A binder for this site on SitA, the periplasmic binding protein of an iron/manganese transport system in Enterobacterales, has a mixed surface to match. A helix bearing charged, polar and aliphatic side chains lies beside loops rich in glycine and proline. Nonpolar surface has to be covered without leaving polar groups stranded, away from both water and a partner.

Target sequence: MPILIKPRLPKPLPPLRKQIAELPENQRWMVTSEGAFSYLARDLGLKELYLWPINADQQGTPQQVRKVVDMVKKNHIPAVFSESTISDKPARQVARETGAHYGGVLYVDSLSTENGPVPTYIDLLKVTTSTLVQGIKAGKREK

Starting nanobody: EVQLVESGGGLVQAGGSLRLSCVASGIIIEDHLLAWYRQPPGNERDWVATILEERIRYADSVKGRFTVSRDNAKNTLYLQMNSLEPEDTATYYCWDMNLHIWGQGTLVTVSS

Predicted starting complex, target first:
């Protein structure tokens, strides 16, 4: 399992959950390529959808993409996102095929930088929440 | 549609000052993590400074000489560079972490 995902690890700041809760409930989706964010999605109150699970033997197959495309259309999901550690092409393909907004990049390597742009886990949570909220809102405005 | 456009680069003597601008269009940057990076000739891109909300951080090599600010009304990020040294010569890039987009860069040359 990736180091960034552990059971029952630190709760996000209450203001971050509040930002998500300001979205209509049917729009509270975290759609990504790899299922690396399950605990974060739970802690922020987001429904999770991904193309492939962690440790999948195959990644980005037409079958995986079609399943997510169908779900994005069925649920009128406003935005999809990619991860900093893998190709953004599958998420952008889902956006193109569904009309959903491509909302940006979610970062999995929050604790790797001492003298870099995101020095704390809390800063990473703030950036991730801002990306999610703004992407979802932009997806609603485009419709 | 979404763009970051840097400007303000140029040739300056050691000890001089420059102010760089990064104008964003197609997005509102107020809540975003924004950063300045620089790429010295023949080298990799180095982190210079970051702003997130009210928190500003600087690389040790520029601390005390460079100042980041943001003007939300103009959707613009600034880098005020003082006491410039030849080692500051680089192409300076603006980066938006939330969207993972870069500007085209602006060249700063510091002569001795």
């Amino acid at each position: 399992m990736p180091i960034l995902i552990k059971p029952r690890l630190p709760k996000p700041l209450p203001p971050l959950r509040k930002q998500i809760a300001e979205l209509p409930e049917n729009q509270r989706w975290m759609v990504t390529s790899e299922g690396a964010f399950s605990y974060l999605a739970r802690d922020l109150g987001l429904k999770e959808l991904y193309l492939w699970p962690i440790n999948a033997d195959q990644q980005g197959t037409p079958q995986q993409v079609r399943k997510v495309v169908d779900m994005v259309k069925k649920n009128h999901i406003p935005a999809v996102f990619s991860e900093s550690t893998i190709s953004d092409k599958p998420a952008r393909q889902v956006a193109r095929e569904t009309g959903a907004h491509y909302g940006g990049v979610l970062y999995v390597d929050s604790l790797s930088t001492e003298n870099g742009p995101v020095p704390t886990y809390i800063d990473l949570l703030k950036v991730t929440t801002s990306t999610l909220v703004q992407g979802i809102k932009a997806g609603k405005r485009e419709k | 549609e979404v763009q970051l456009v840097e400007s303000g680069g140029g040739l300056v003597q050691a000890g001089g000052s420059l102010r760089l601008s990064c104008v964003a269009s197609g997005i509102i940057i107020e809540d975003h993590l924004l950063a300045w990076y620089r790429q010295p000739p023949g080298n990799e891109r180095d982190w210079v400074a970051t702003i997130l909300e009210e928190r500003i951080r600087y690389a040790d090599s520029v601390k005390g000489r460079f100042t980041v600010s943001r003007d939300n009304a103009k959707n613009t990020l600034y880098l005020q560079m003082n006491s410039l040294e030849p080692e500051d010569t680089a192409t300076y890039y603006c980066w938006d972490m939330n969207l993972h987009i870069w500007g085209q860069g602006t060249l700063v040359t510091v002569s001795s």

Residues are numbered sequentially along each chain, without an antibody numbering scheme. All structures and outcomes here come from calculation, with nothing measured in the laboratory. Each trial places mutations in the nanobody and compares the result with the template, the best design so far.

The first trial changes arginine 55 to lysine and leucine 99 to valine. Arg55, in CDR2, forms a salt bridge with target Asp123, while Leu99, in CDR3, grazes target Gly103, Gly104 and Val105. The pair is a predicted loss and yields no reliable pose. Shorter reach may matter at either position, but the effects cannot be separated.

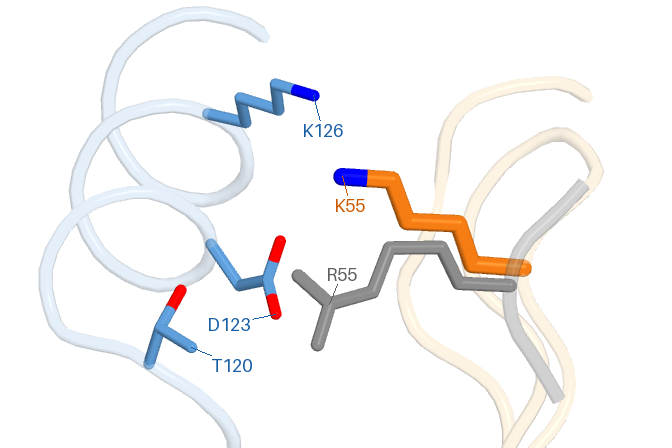
Arginine 55 to lysine near target Thr120, Asp123 and Lys126, with the old side chain gray, the new one orange and the target blue, as in all close-ups. Here and below, any dashes link polar atoms that lie close in one sampled model; only those that persist from model to model count as bonds in the text.

Next, leucine 52 to asparagine alters a CDR2 residue that rests against target Asp123. The variant ranks lower. Its placement is uncertain, but an amide probably covers this part of the helix less well than a hydrocarbon.

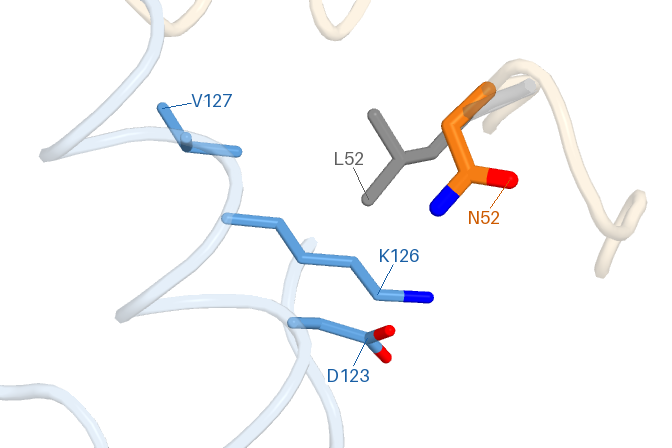
Leucine 52 to asparagine, overlaid on the template's pose, with target Asp123, Lys126 and Val127.

In CDR1, isoleucine 28 to leucine replaces a residue that only brushes target Gln134. The ranking is essentially unchanged, and Ile28 stays. Leucine makes no consistent target contact, so these isomers seem interchangeable here.

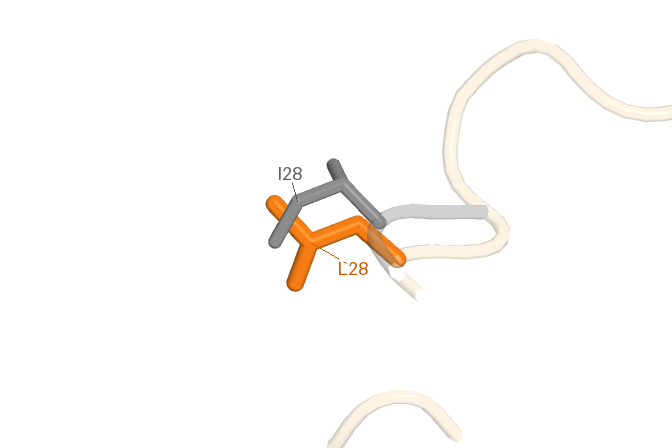
Isoleucine 28 to leucine, with no target residue near enough to draw.

Leucine 99 to methionine returns to the light contact with target Gly103 through Val105. The result is a large predicted gain, and Met99 enters the template. It lies against Gly103 and Gly104. Glycines leave their backbone exposed, and a flexible, unbranched side chain can plausibly settle along it.

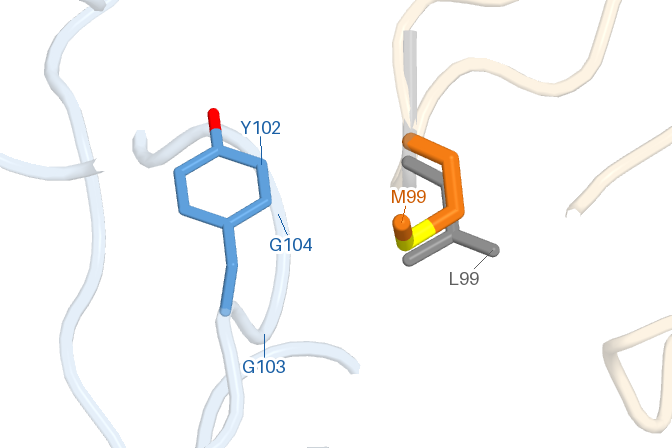
Leucine 99 to methionine beside target Tyr102, Gly103 and Gly104.

Methionine 97 to alanine shortens a CDR3 residue that touches target Tyr107, Val118 and Val127 and hydrogen-bonds to Tyr107 through its backbone. The calculation disfavors it. The hydrogen bond survives but the packing disappears, suggesting that the side chain is needed to fill this hydrophobic space.

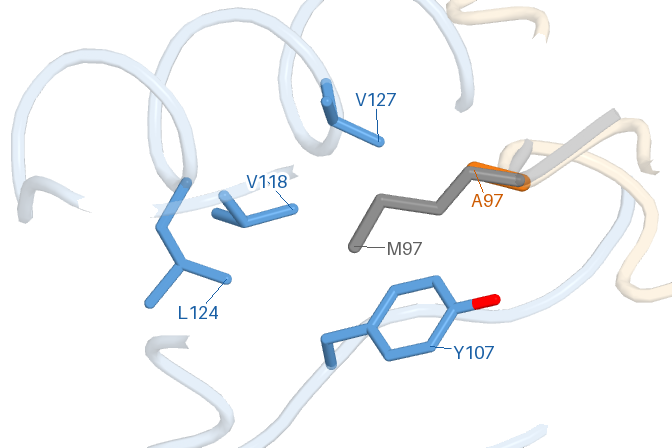
Methionine 97 to alanine among target Tyr107, Val118, Leu124 and Val127.

Threonine 50 to isoleucine changes a CDR2 residue lying against target Pro117. The two come out about level, so Thr50 remains. Isoleucine meets the same proline, while other contacts shift: binder Asp31 and His32 lose hydrogen bonds to the helix, and binder Asp31, Leu33 and Asn98 gain packing there. These changes may offset one another.

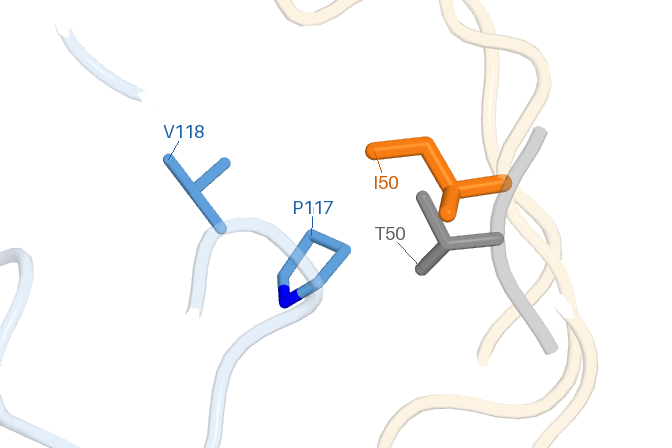
Threonine 50 to isoleucine near target Pro117 and Val118.

Methionine 97 to glutamine again replaces the side chain among target Tyr107, Val118 and Val127. It falls far behind in the prediction, without a dependable pose. Glutamine is similar in length, but burying its amide among nonpolar groups is probably costly.

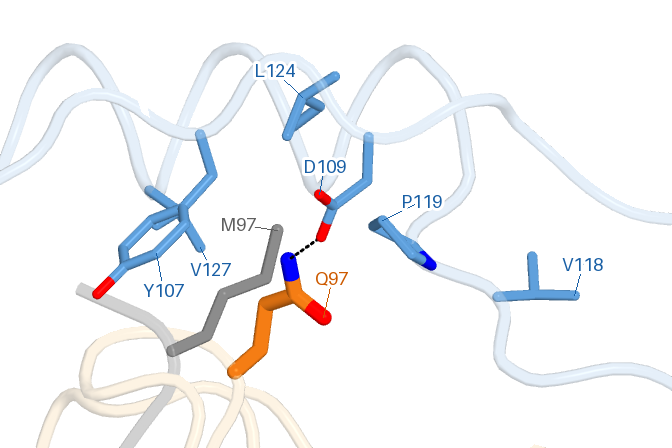
Methionine 97 to glutamine with target Tyr107, Val118, Leu124 and Val127.

The following trial combines aspartate 31 to serine with histidine 100 to asparagine. The backbone of Asp31, in CDR1, hydrogen-bonds to target Ser130, and His100, in CDR3, leans on target Val105. The pair ranks higher, and both mutations are carried forward. Ser31 keeps the backbone bond and adds one from its hydroxyl to Ser130, while Asn100 still meets Val105. The new bond may help, though neither mutation can be credited alone.

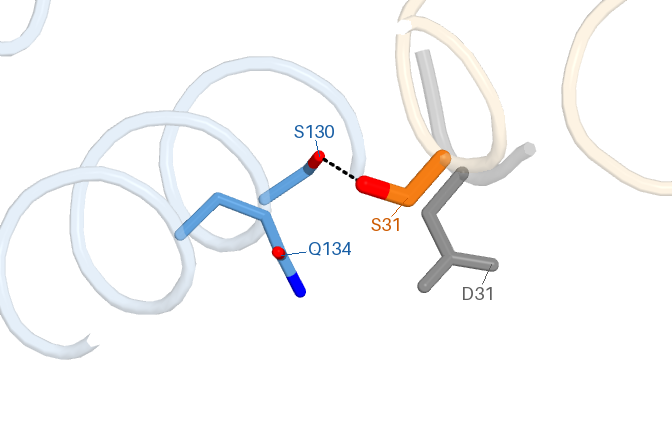
Aspartate 31 to serine beside target Ser130 and Gln134.

Asparagine 98 to proline alters a CDR3 residue that pairs backbone to backbone with target Val105 and hydrogen-bonds to Ser130, Thr131 and the backbone of Val127. This is a predicted loss. Proline retains the Val105 pairing and touches Thr131, but the bonds to the helix vanish, as does binder Asn100's contact with Val105. The missing amide is the likely cause.

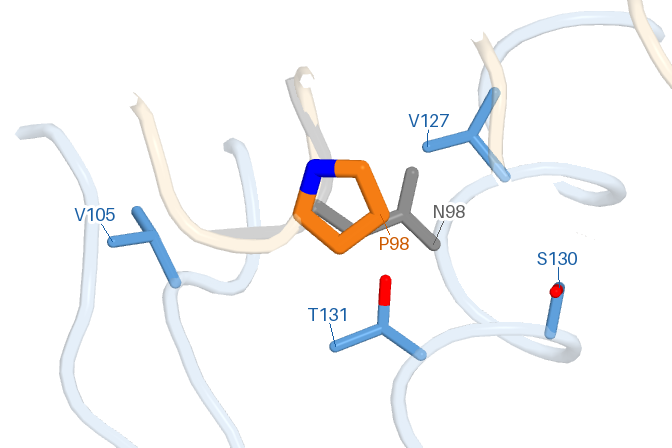
Asparagine 98 to proline with target Val105, Val127, Ser130 and Thr131.

Asparagine 98 to glutamine lengthens that same link to the target helix by a methylene. The variant ranks far lower. Gln98 holds on to Val105 and Thr131 but loses the bonds to Val127 and Ser130. Binder Ser31 also releases Ser130, and contacts rearrange around binder Leu33 and Thr50. Evidently the amide must sit at a particular distance from the backbone.

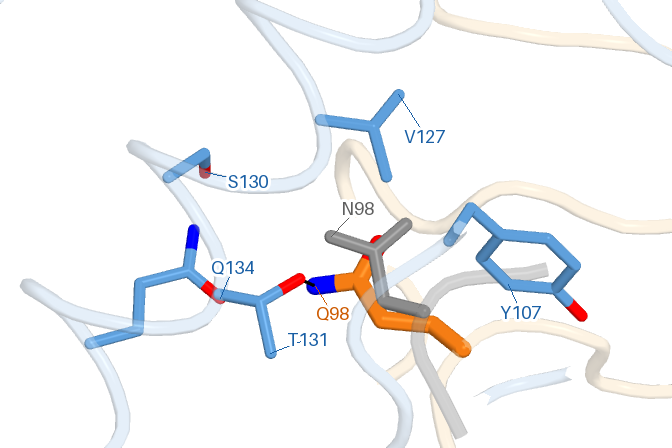
Asparagine 98 to glutamine with target Val127, Ser130, Thr131 and Gln134.

Histidine 32 to phenylalanine changes a CDR1 residue that, in the current template, only skims target Ser130. It comes out ahead in the prediction, and the template takes Phe32. The ring lies across Ser130, Thr131 and Gln134, probably covering the helix more fully. Although binder Ser31 loses its hydroxyl bond, Ile28 gains a backbone bond to target Gln134, Leu52 meets target Asp123, and Glu53 forms a salt bridge with target Lys126.

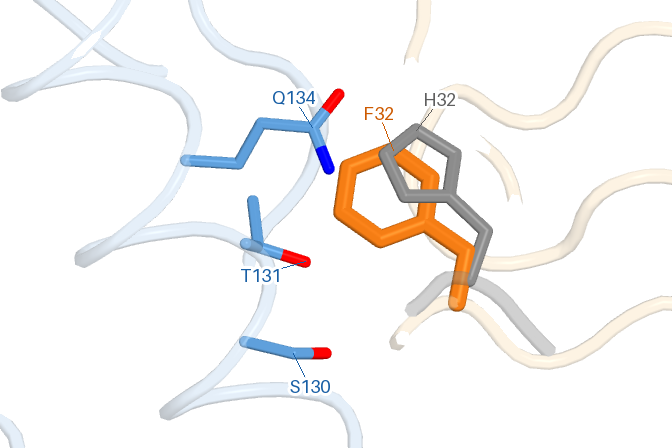
Histidine 32 to phenylalanine beside target Ser130, Thr131 and Gln134.

Its neighbor follows: leucine 33 to isoleucine, at a residue touching target Pro117 and Val127. The change is disfavored by the calculation. Isoleucine keeps only Val127, binder Phe32 slips off Ser130 and Thr131, and binder Ile28 loses its bond to Gln134. Branching nearer the backbone may displace CDR1.

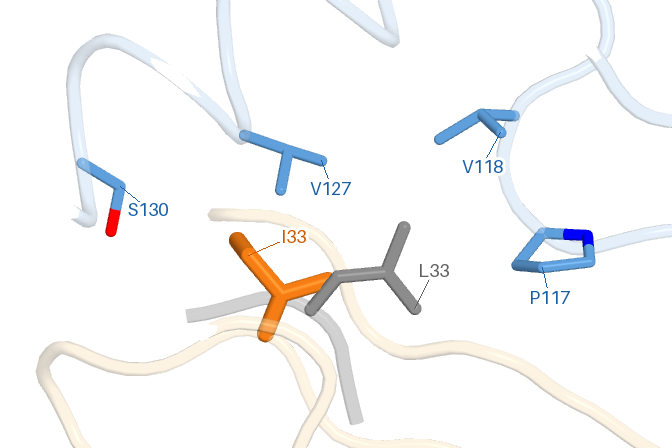
Leucine 33 to isoleucine with target Pro117, Val118, Val127 and Ser130.

Phenylalanine 32 to lysine comes together with arginine 55 to tyrosine. The old residues supply the ring on target Ser130, Thr131 and Gln134 and the salt bridge to target Asp123. A large predicted loss follows, and the pose is unresolved. Removing either the ring or the positive charge at 55 could be responsible.

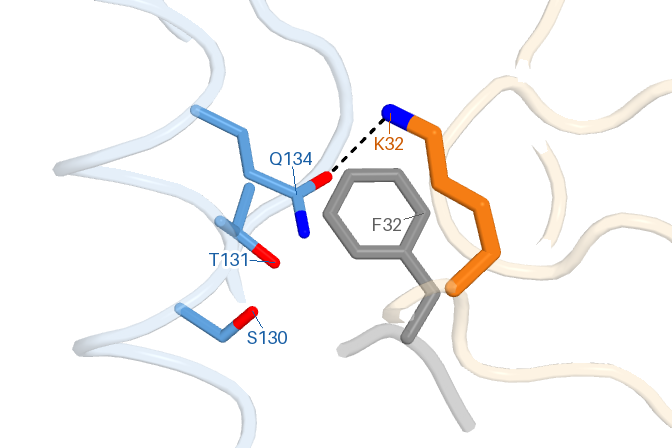
Phenylalanine 32 to lysine near target Ser130, Thr131 and Gln134.

Leucine 52 to lysine replaces a side chain that now spans target Asp123, Lys126 and Val127. It ranks much lower and has no trustworthy pose. Lysine might pair with Asp123, but it also brings charge close to Lys126 and Val127. Together with the asparagine result, this suggests a preference for nonpolar cover.

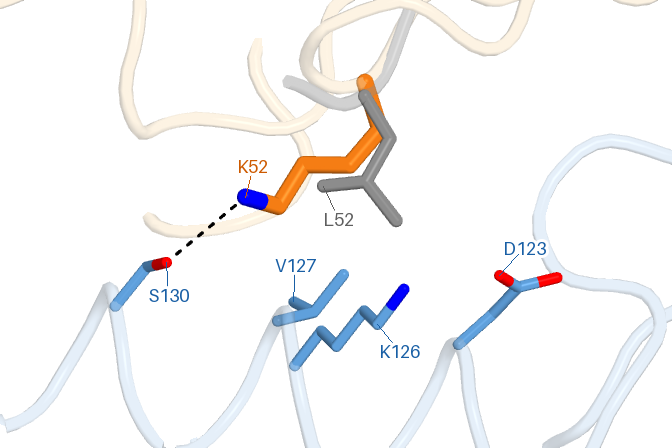
Leucine 52 to lysine with target Asp123, Lys126, Val127 and Ser130.

Methionine 97 to isoleucine puts a branched hydrocarbon into the space between target Tyr107, Val118 and Val127. The calculation strongly disfavors it and cannot place the binder convincingly. Considering alanine and glutamine as well, the site seems to require length and flexibility along with nonpolar character.

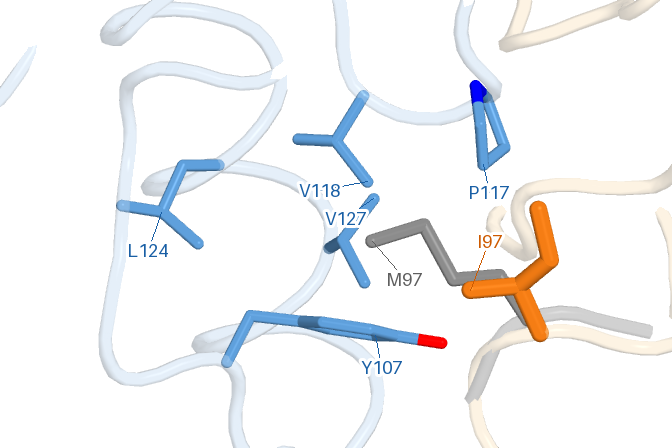
Methionine 97 to isoleucine among target Tyr107, Val118, Leu124 and Val127.

Asparagine 100 to leucine changes a residue now only loosely in touch with target Val105 and Tyr107. The predicted loss is large, with no settled pose. Such faint contacts do not explain it, though a polar residue may support the shape of CDR3.

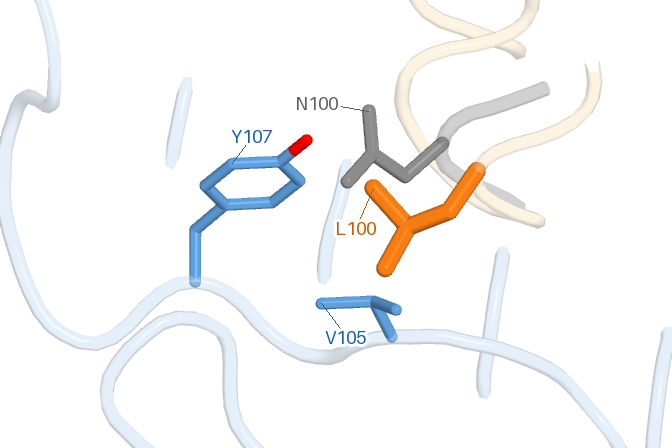
Asparagine 100 to leucine near target Val105 and Tyr107.

Isoleucine 28 to serine alters a residue whose backbone now hydrogen-bonds to target Gln134. The variant comes out far behind in the prediction. Serine has no lasting target contact, binder Phe32 leaves Ser130 and Thr131, and binder Met99 leaves Gly103. Since leucine was tolerated in an earlier template, hydrophobic bulk here may brace CDR1.

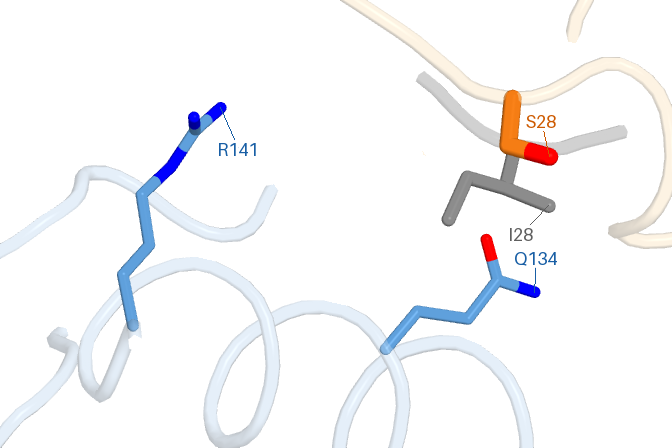
Isoleucine 28 to serine near target Gln134 and Arg141.

The best design overall carries Ser31, Phe32, Met99 and Asn100. It ranks far above the starting nanobody, and its interface is predicted with confidence.

Final sequence: EVQLVESGGGLVQAGGSLRLSCVASGIIIESFLLAWYRQPPGNERDWVATILEERIRYADSVKGRFTVSRDNAKNTLYLQMNSLEPEDTATYYCWDMNMNIWGQGTLVTVSS

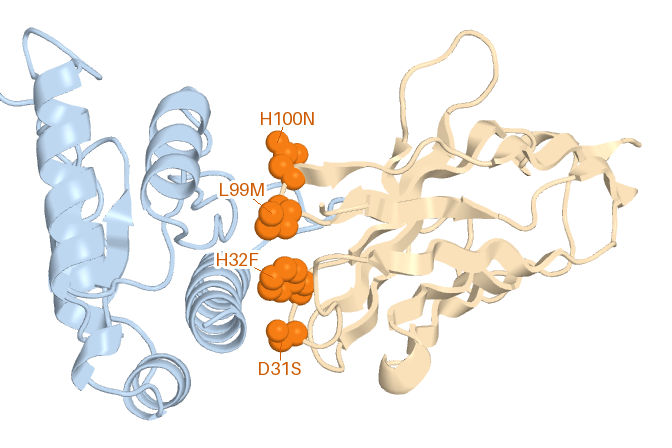
The final complex, with the target pale blue, the binder pale orange and the side chains that differ from the start as orange spheres.

For this target, the predictions favor nonpolar side chains of particular shapes: Met97 among target Tyr107, Val118 and Val127, Met99 along target Tyr102 through Gly104, Phe32 and Leu52 on the helix, and Leu33 between target Pro117 and Val127. They also favor the short amide of Asn98, which links loop and helix, a bulky aliphatic residue at binder position 28, and Ser31 and Asn100 as a pair.

Around this core, binder Glu53 and Arg55 pair with target Lys126 and Asp123, Arg57 bonds to the loop backbone, and Trp47, Thr50 and Trp95 surround target Pro117, although their individual importance is not established. In the binder, the predictions argue against polar or charged residues at 52, short, polar or branched ones at 97, proline or a longer amide at 98, isoleucine at 33, serine at 28 and leucine at 100.